# Substitutions in an antibody against an Arm DNA-binding domain

The target was an Arm DNA-binding domain-containing protein from *Vibrio breoganii*, possibly a single domain of it.

Target sequence: AHIRIRPNGRIQFDIHIFGVRFREGTKMMATPSNLNKAKAMLKRMNAEIDLGTFEYRDYFPKSKKVARFEQLQRAKKP

Starting antibody Fv: VH: EVQLVESGAEVKKPGSSVKVSCKASGGPFLNFAFTWVRQAPGQGLEWVGGFIPVVRQANYAQKFQGRVTITADESTSTAYMELTSLTSEDTAVYYCARISDDQGSQGDPWGQGTLVTVSS VL: DIQLTQSPSSLSASVGDRVTITCQASQDVDEYLNWYQQKPGKAPNLLIYDADDLQTGVPSRFRGSGSGTDFTFTISSLQPEDIATYYCQQDESNTITFGQGTRLEIK

A model of the two together, with the target as the first chain:
């Protein structure tokens, strides 16, 4: 996963998992403080992705993308 | 309250350049993204480009790539849009706008618009 | 740059009518499609962001929907003050683009 700053100045998380790109736009403006917070979140997310423990709902519980993530997650488990 | 004040109207000859300013007040400069949108008479909205101060990132519409430069001066809280090689097709009102952290406001602030007229 | 195409380009409707405007993107913009209202002589005003989120202070008769490439903007009961030009705008890519606009008039 990585951080992208959209042209409107808001922070976005780009998460590639299950062969799909999840683009989670946030309302966080790219301020020095918010970028530090986002980098800390990103580091934790990447560690969980590497370990296979990442849950989209834990980070973005109100996101419309939770349902698609969990559908794909169920399809990939034995 | 955030306010954006643009520089005054300009009349330019074809082939020349124009630099429009946008002075911001009412908030920390680094907390904002600036955008420039133009509108030719009787026409729709057209994005020119934008600038994100904290990462010093500028992005430009493909149509303007190579002719536009957007910069900012943090010490004066002012953003600038310079457009070169002007033609009559560049005659428009040029708006600056800024995005703030305030999600409860009635939209993000826009400048009053700067009319740029390009004529021989 | 991502092209946005609005339909219709103009329309007339009566007060109380349901008004529908569509916006089609040339590429997948996810949910990052906004709707602006512009009245003559004024700067544009954000109504809806991220496809279906109503900006604070905007009347509930305005609604948006869609994702990917196909988006819809609806006014459930048209009011006289809704005379304006409406624009869709995407901010998913590194370059922002606007639709060509839809001019709305009251019969």
């Amino acid at each position: 996963a990585h951080i992208r700053i959209r042209p409107n100045g808001r922070i976005q998380f780009d998460i590639h998992i299950f062969g799909v790109r999840f683009r989670e736009g946030t309302k966080m403006m790219a301020t020095p403080s918010n970028l530090n917070k986002a980098k800390a979140m990103l580091k934790r997310m990447n560690a969980e992705i590497d370990l296979g423990t990442f849950e989209y709902r834990d980070y973005f519980p109100k996101s419309k993308k939770v349902a698609r993530f969990e559908q794909l997650q169920r399809a990939k488990k034995p | 309250e955030v306010q954006l004040v643009e520089s005054g109207a300009e009349v330019k000859k074809p082939g020349s350049s124009v630099k429009v300013s946008c002075k911001a007040s009412g908030g920390p400069f680094l907390n904002f993204a600036f955008t420039w949108v133009r509108q030719a008479p009787g026409q729709g909205l057209e994005w020119v480009g934008g600038f994100i101060p904290v990462v010093r990132q500028a992005n430009y519409a493909q149509k303007f790539q190579g002719r536009v430069t957007i910069t900012a001066d943090e010490s004066t809280s002012t953003a600038y849009m310079e457009l070169t090689s002007l033609t009559s097709e560049d005659t428009a009102v040029y708006y600056c706008a800024r995005i703030s952290d305030d999600q409860g406001s009635q939209g993000d602030p826009w400048g009053q618009g700067t009319l740029v007229t390009v004529s021989s | 740059d991502i092209q946005l195409t609005q339909s219709p380009s103009s329309l007339s409707a009566s007060v109380g009518d349901r008004v529908t405007i569509t916006c089609q993107a040339s590429q997948d913009v996810d949910e990052y499609l906004n709707w602006y209202q512009q009245k003559p002589g004024k700067a544009p005003n954000l109504l809806i962001y991220d496809a279906d989120d109503l900006q604070t202070g905007v009347p509930s008769r305005f609604r948006g929907s869609g994702s990917g490439t196909d988006f819809t903007f609806t006014i459930s009961s048209l009011q006289p003050e809704d005379i304006a030009t409406y624009y869709c705008q995407q901010d998913e890519s590194n370059t922002i683009t606007f639709g060509q606009g839809t001019r709305l008039e009251i019969k």

All structures and changes in binding were predicted computationally, and none was confirmed by measurement. Numbering is sequential along each chain rather than by antibody convention.

In the starting model, acidic light-chain residues formed salt bridges with target Arg6, Arg23, Lys64 and Lys65. Heavy-chain CDR-H2 laid aliphatic side chains against target Ile5, Pro32 and Leu35, while CDR-H3 reached target Asn8, Lys27 and Met29. Each design was compared with the parent sequence, the best so far, and only predicted improvements were carried forward.

## Design 1

In the heavy-chain Ala33Gln + Val54Lys + light-chain Glu92Tyr variant, predicted recognition was far poorer than in the parent sequence. No reliable binding pose emerged. Lysine may have suited the largely nonpolar patch at target Pro32 and Leu35 poorly, while tyrosine could not reproduce the salt bridge to target Arg23.

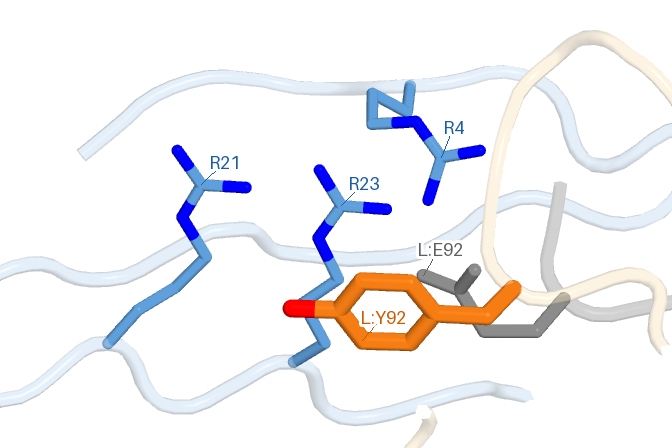
Light-chain Glu92Tyr is shown with the old side chain gray, the new one orange and target Arg4, Arg21 and Arg23 blue. These views use one predicted model apiece and draw its polar contacts as dashes; the description keeps to bonds found in a majority of the models.

## Design 2

Adding heavy-chain Leu30Tyr + Ala33Gly + light-chain Ser93Asp was predicted to make binding much weaker. In CDR-H1, tyrosine met target Pro32, but glycine gave up alanine's faint contacts and may have loosened the loop. The CDR-L3 position lost its backbone hydrogen bond to target Arg4, and aspartate made no salt bridge in return.

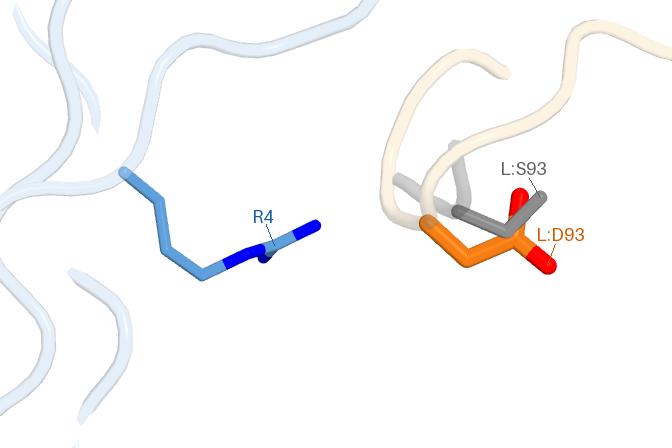
Light-chain Ser93Asp is shown with target Arg4.

## Design 3

For light-chain Tyr32Trp + Asp50Arg + Glu92Tyr, computed binding was weaker than that of the parent sequence. Tryptophan stayed against target Arg6 and Gly25 without tyrosine's hydrogen bonds, and the new arginine paired with target Glu24. Target Arg23 lost its salt bridges to light-chain positions 28 and 92, perhaps outweighing that gain.

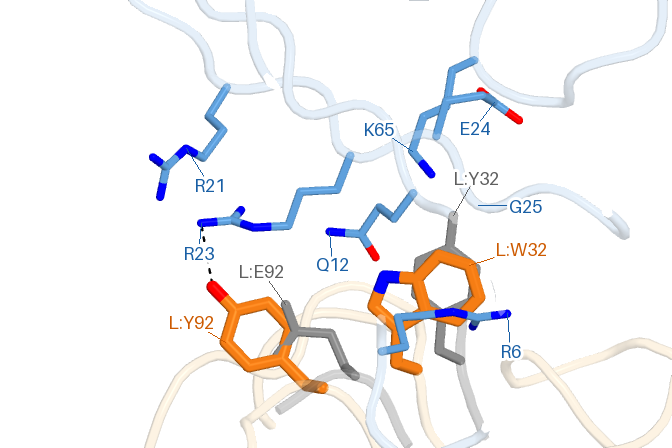
Light-chain Tyr32Trp + Glu92Tyr appear with target Arg6, Arg23, Gly25 and Lys65.

## Design 4

The light-chain Asp30Tyr + Ser93Glu + Ile96Leu variant's modelled affinity was far lower. Leucine kept the contact with target Pro7, while glutamate only grazed target Arg4, losing a backbone hydrogen bond. In CDR-L1, tyrosine still lay against target Arg23 but lacked aspartate's salt bridges to it and to target Lys65, a plausible cost.

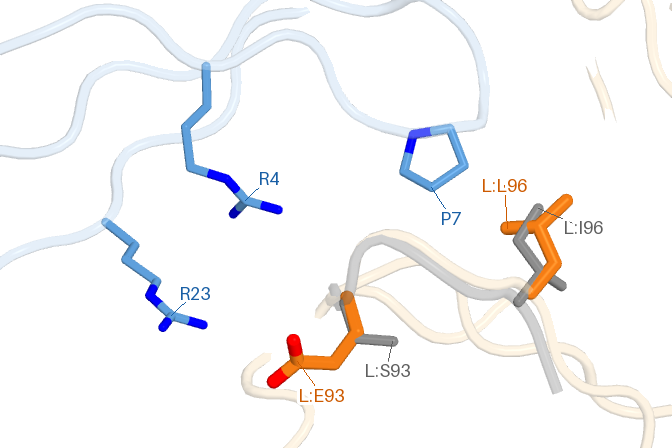
Light-chain Ser93Glu + Ile96Leu appear with target Arg4, Pro7 and Arg23.

## Design 5

Heavy-chain Val54Ile + Asp101Ser + light-chain Glu31Ser was expected to weaken binding. Although larger than valine, isoleucine lost contact with target Thr31 and Leu35, suggesting that shape mattered here. Light-chain Ser31 gave up the salt bridge to target Lys65, which also lost its hydrogen bond with light-chain Tyr32.

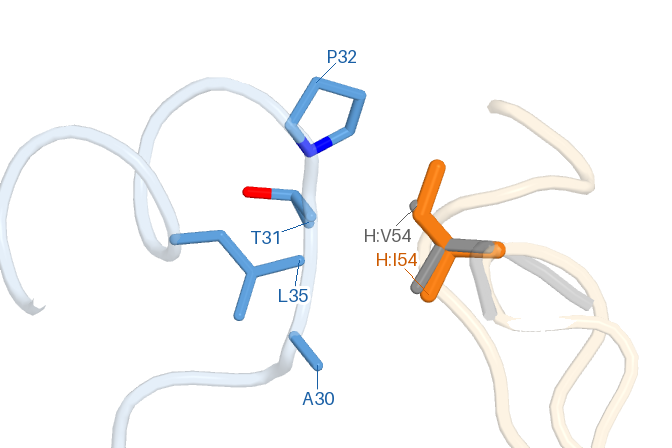
Heavy-chain Val54Ile is shown with target Ala30, Thr31, Pro32 and Leu35.

## Design 6

With heavy-chain Val55Tyr + Gln103His + light-chain Asp30Lys, the complex was predicted to form far less readily. The antibody could not be placed with confidence. The original heavy-chain residues had touched target Ile5 and Lys27, and the aspartate had paired with target Arg23 and Lys65, which would probably repel a lysine.

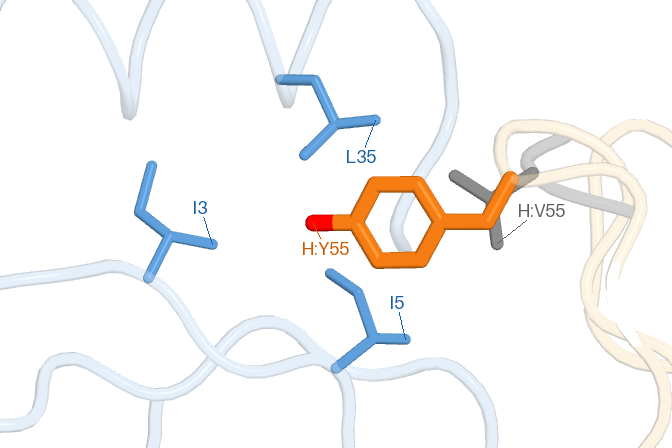
Heavy-chain Val55Tyr is shown with target Ile3, Ile5 and Leu35.

## Design 7

In the heavy-chain Ile99Leu + Asp102Leu + light-chain Tyr32Phe variant, predicted recognition improved, and it became the parent sequence. Heavy-chain Leu102 reached target Arg10 where aspartate had made no lasting contact, while heavy-chain Leu99 touched less than isoleucine had. Phenylalanine traded tyrosine's hydrogen bonds for added packing against target Gln12 and Arg23. No single substitution could be credited.

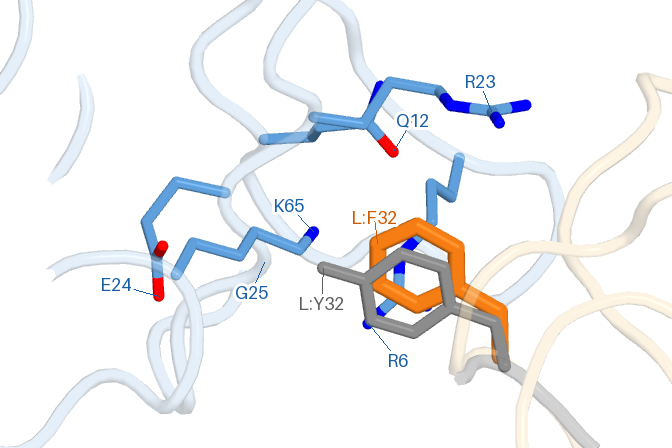
Light-chain Tyr32Phe is shown with target Arg6, Gln12, Arg23 and Gly25.

## Design 8

Adding heavy-chain Asn31Asp + Leu99His + Leu102Asp left predicted binding about the same, so the parent sequence stayed. The CDR-H1 aspartate kept the contact with target Thr31. CDR-H3 lost leucine's packing against target Arg10, but histidine met target Asn8 and Met29, and heavy-chain Asp101 hydrogen-bonded to target Asn34, possibly compensating.

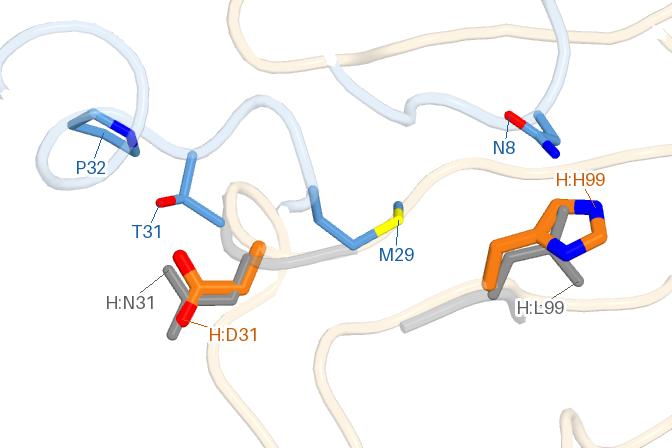
Heavy-chain Asn31Asp + Leu99His appear with target Asn8, Met29 and Thr31.

## Design 9

For heavy-chain Val54Leu + light-chain Asp91Ala + Ser93Phe, computed binding was far weaker. Leucine lost contact with target Ala30, while phenylalanine gained one with target Arg23. Alanine still touched target Asn8 but could neither hydrogen-bond to it through its side chain nor pair with target Arg6. Extra packing apparently could not offset these losses.

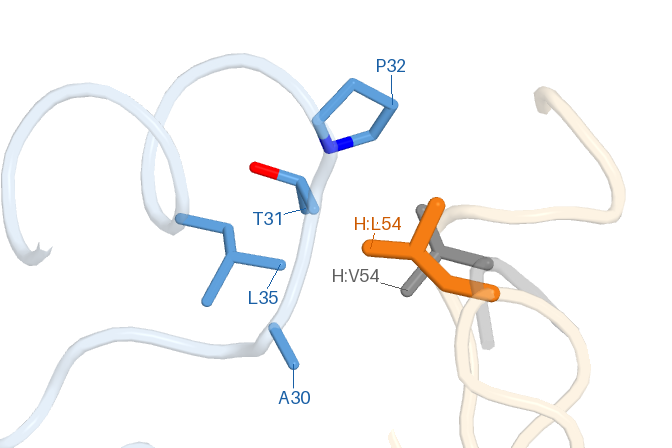
Heavy-chain Val54Leu is shown with target Ala30, Thr31, Pro32 and Leu35.

## Design 10

The heavy-chain Ser100Tyr + light-chain Asp28Arg + Ile96Val variant's modelled affinity was lower. Tyrosine exchanged a backbone hydrogen bond to target Arg10 for broader packing, and valine remained against target Pro7. Arginine removed a salt bridge to target Arg23 and sat near target Arg68, where the like charges probably repelled.

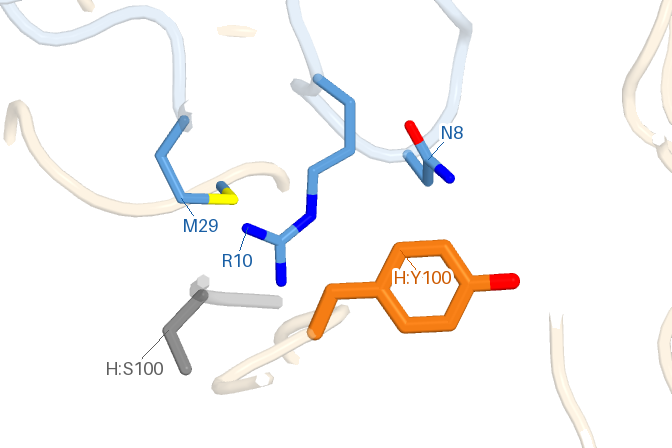
Heavy-chain Ser100Tyr is shown with target Asn8, Arg10 and Met29, with the old binder superimposed on the new pose.

## Design 11

Light-chain Asp30Leu + Asp50Glu + Asp91Ser was expected to weaken binding greatly. Leucine preserved packing against target Arg23, and serine preserved the hydrogen bond to target Asn8, but their positions lost salt bridges to target Lys65 and Arg6. The new glutamate's bridge to target Arg10 did not appear to compensate, suggesting that the placement of charge mattered.

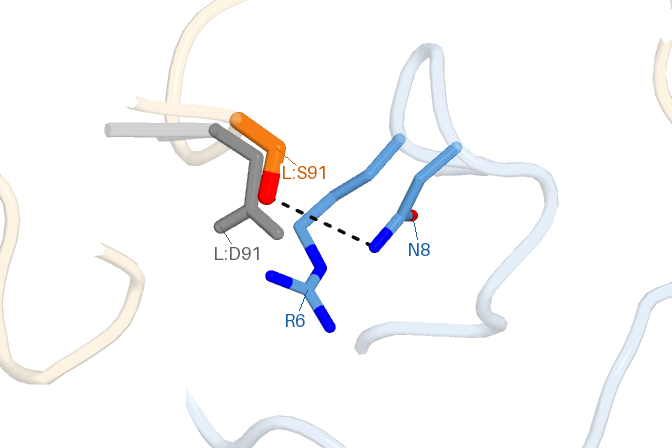
Light-chain Asp91Ser is shown with target Arg6 and Asn8.

## Design 12

With heavy-chain Asp101His + light-chain Phe32Tyr + Glu92Asp, the complex was predicted to form about as readily, and the parent sequence stayed. Histidine remained peripheral, and the shorter light-chain acid kept its bonds to target Arg4 and Arg23. Tyrosine regained its hydrogen bonds but packed less widely, so either ring seemed acceptable.

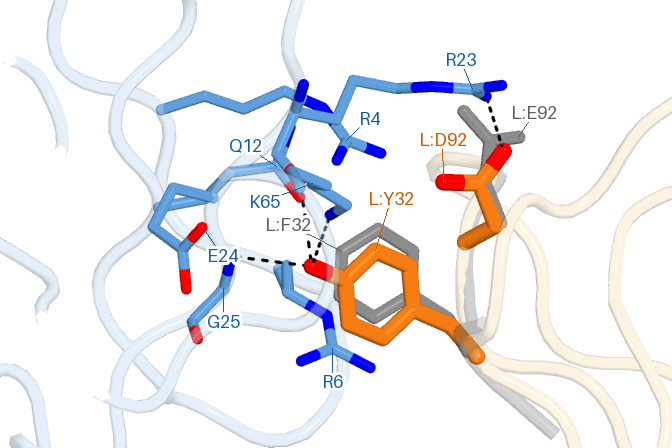
Light-chain Phe32Tyr + Glu92Asp appear with target Arg4, Arg6, Arg23, Gly25 and Lys65.

## Design 13

In the heavy-chain Phe32Tyr + light-chain Asp30Leu + Phe32Ile variant, predicted recognition was far poorer. The heavy-chain position made no lasting contact with either residue. Isoleucine reached only target Arg6, where the ring had also covered target Gln12, Arg23 and Gly25. Salt bridges from light-chain positions 28, 30 and 91 disappeared too, probably adding to the cost.

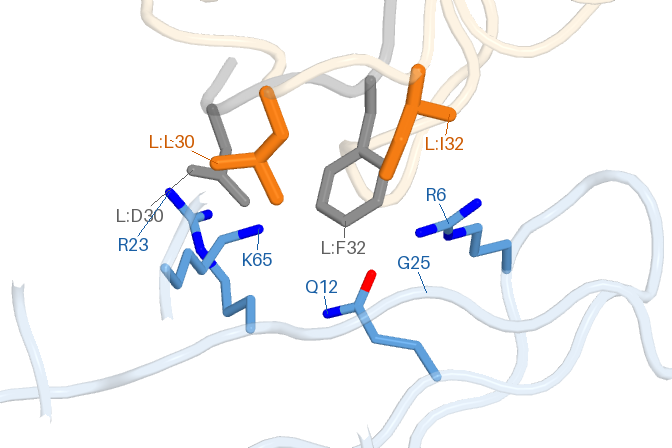
Light-chain Phe32Ile + Asp30Leu appear with target Arg6, Gln12, Arg23, Gly25 and Lys65.

## Design 14

Adding heavy-chain Asn31Gly + light-chain Asp52Tyr + Ser93Tyr was predicted to make binding weaker. Glycine only brushed target Thr31, where asparagine had packed, and light-chain position 93 remained marginal. In CDR-L2, tyrosine rested against target Lys64 in place of a salt bridge, perhaps a poor exchange beside a positive charge.

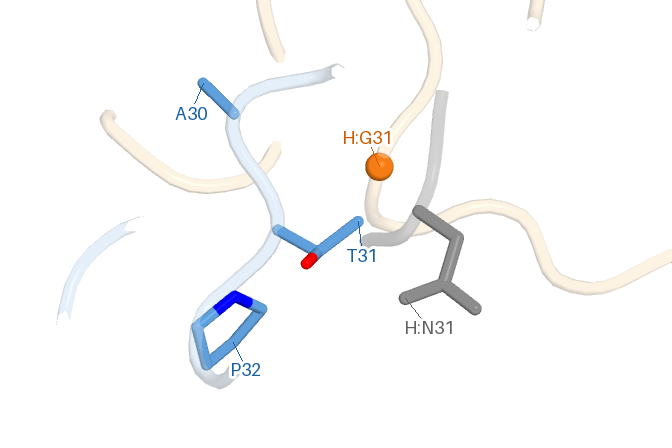
Heavy-chain Asn31Gly is shown with target Ala30, Thr31 and Pro32.

## Design 15

For heavy-chain Asp101Glu + light-chain Asp28Ile + Ile96Leu, computed binding was weaker. The heavy-chain acid stayed at the fringe of the interface, and leucine still met target Pro7. The likeliest cost was the loss of the salt bridge from light-chain Asp28 to target Arg23, which isoleucine hardly reached.

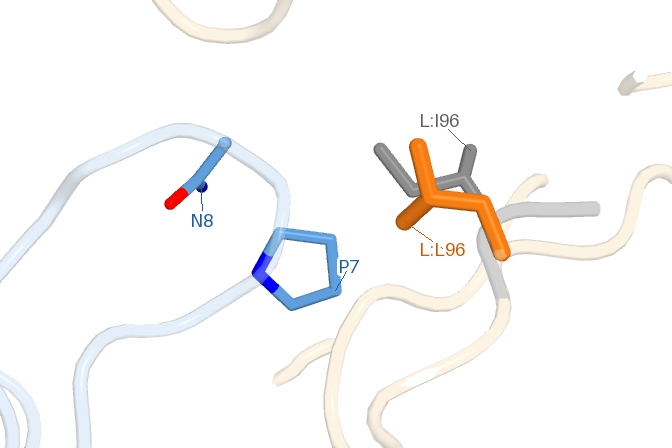
Light-chain Ile96Leu is shown with target Pro7 and Asn8.

## Design 16

The heavy-chain Ile52Val + Gln103Asp + Gly104Ser variant's modelled affinity was higher, and it became the parent sequence. Valine touched target Ile5 as well as Gly9. Aspartate settled against the oppositely charged target Lys27, while serine made no lasting contact. Heavy-chain Trp47 and Asn59 now met target Pro7, and heavy-chain Gln57 hydrogen-bonded to the target Ile5 backbone. The smaller valine may have let CDR-H2 seat more closely, though its effect was not isolated.

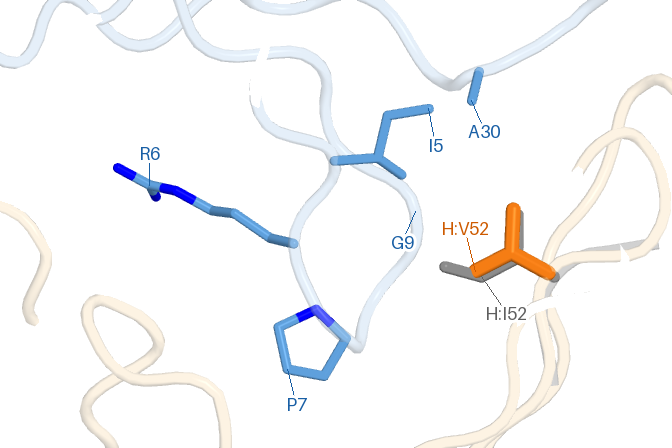
Heavy-chain Ile52Val is shown with target Ile5, Pro7 and Gly9.

## The final design and what the predictions favored

Design 16 was the best overall, with a confidently modelled interface and better predicted binding than the start. It carried heavy-chain Ile52Val + Ile99Leu + Asp102Leu + Gln103Asp + Gly104Ser and light-chain Tyr32Phe.

Final sequence: VH: EVQLVESGAEVKKPGSSVKVSCKASGGPFLNFAFTWVRQAPGQGLEWVGGFVPVVRQANYAQKFQGRVTITADESTSTAYMELTSLTSEDTAVYYCARLSDLDSSQGDPWGQGTLVTVSS VL: DIQLTQSPSSLSASVGDRVTITCQASQDVDEFLNWYQQKPGKAPNLLIYDADDLQTGVPSRFRGSGSGTDFTFTISSLQPEDIATYYCQQDESNTITFGQGTRLEIK

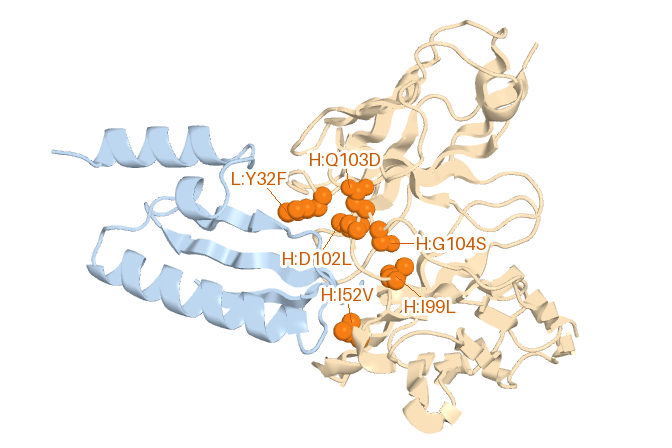
The whole final complex is shown with the target pale blue, the binder pale orange and side chains differing from the start as orange spheres.

Because substitutions came in groups, the preferences at each position were inferred. The predictions favored an acidic light chain facing the target's basic residues: light-chain Asp28, Asp30 and an acid at 92 around target Arg23, light-chain Asp91 at target Arg6, and light-chain Asp52 at target Lys64. Phenylalanine or tyrosine suited light-chain position 32, over target Arg6 and Gly25.

On the heavy chain, they favored compact nonpolar Val52, Val54 and Val55 against target Ile5, Gly9, Pro32 and Leu35. CDR-H3 accepted more varied chemistry, ending with leucine and aspartate against target Lys27. The predictions argued against enlarging the CDR-H2 valines and against neutralizing or reversing the light-chain acids, even when new contacts appeared elsewhere.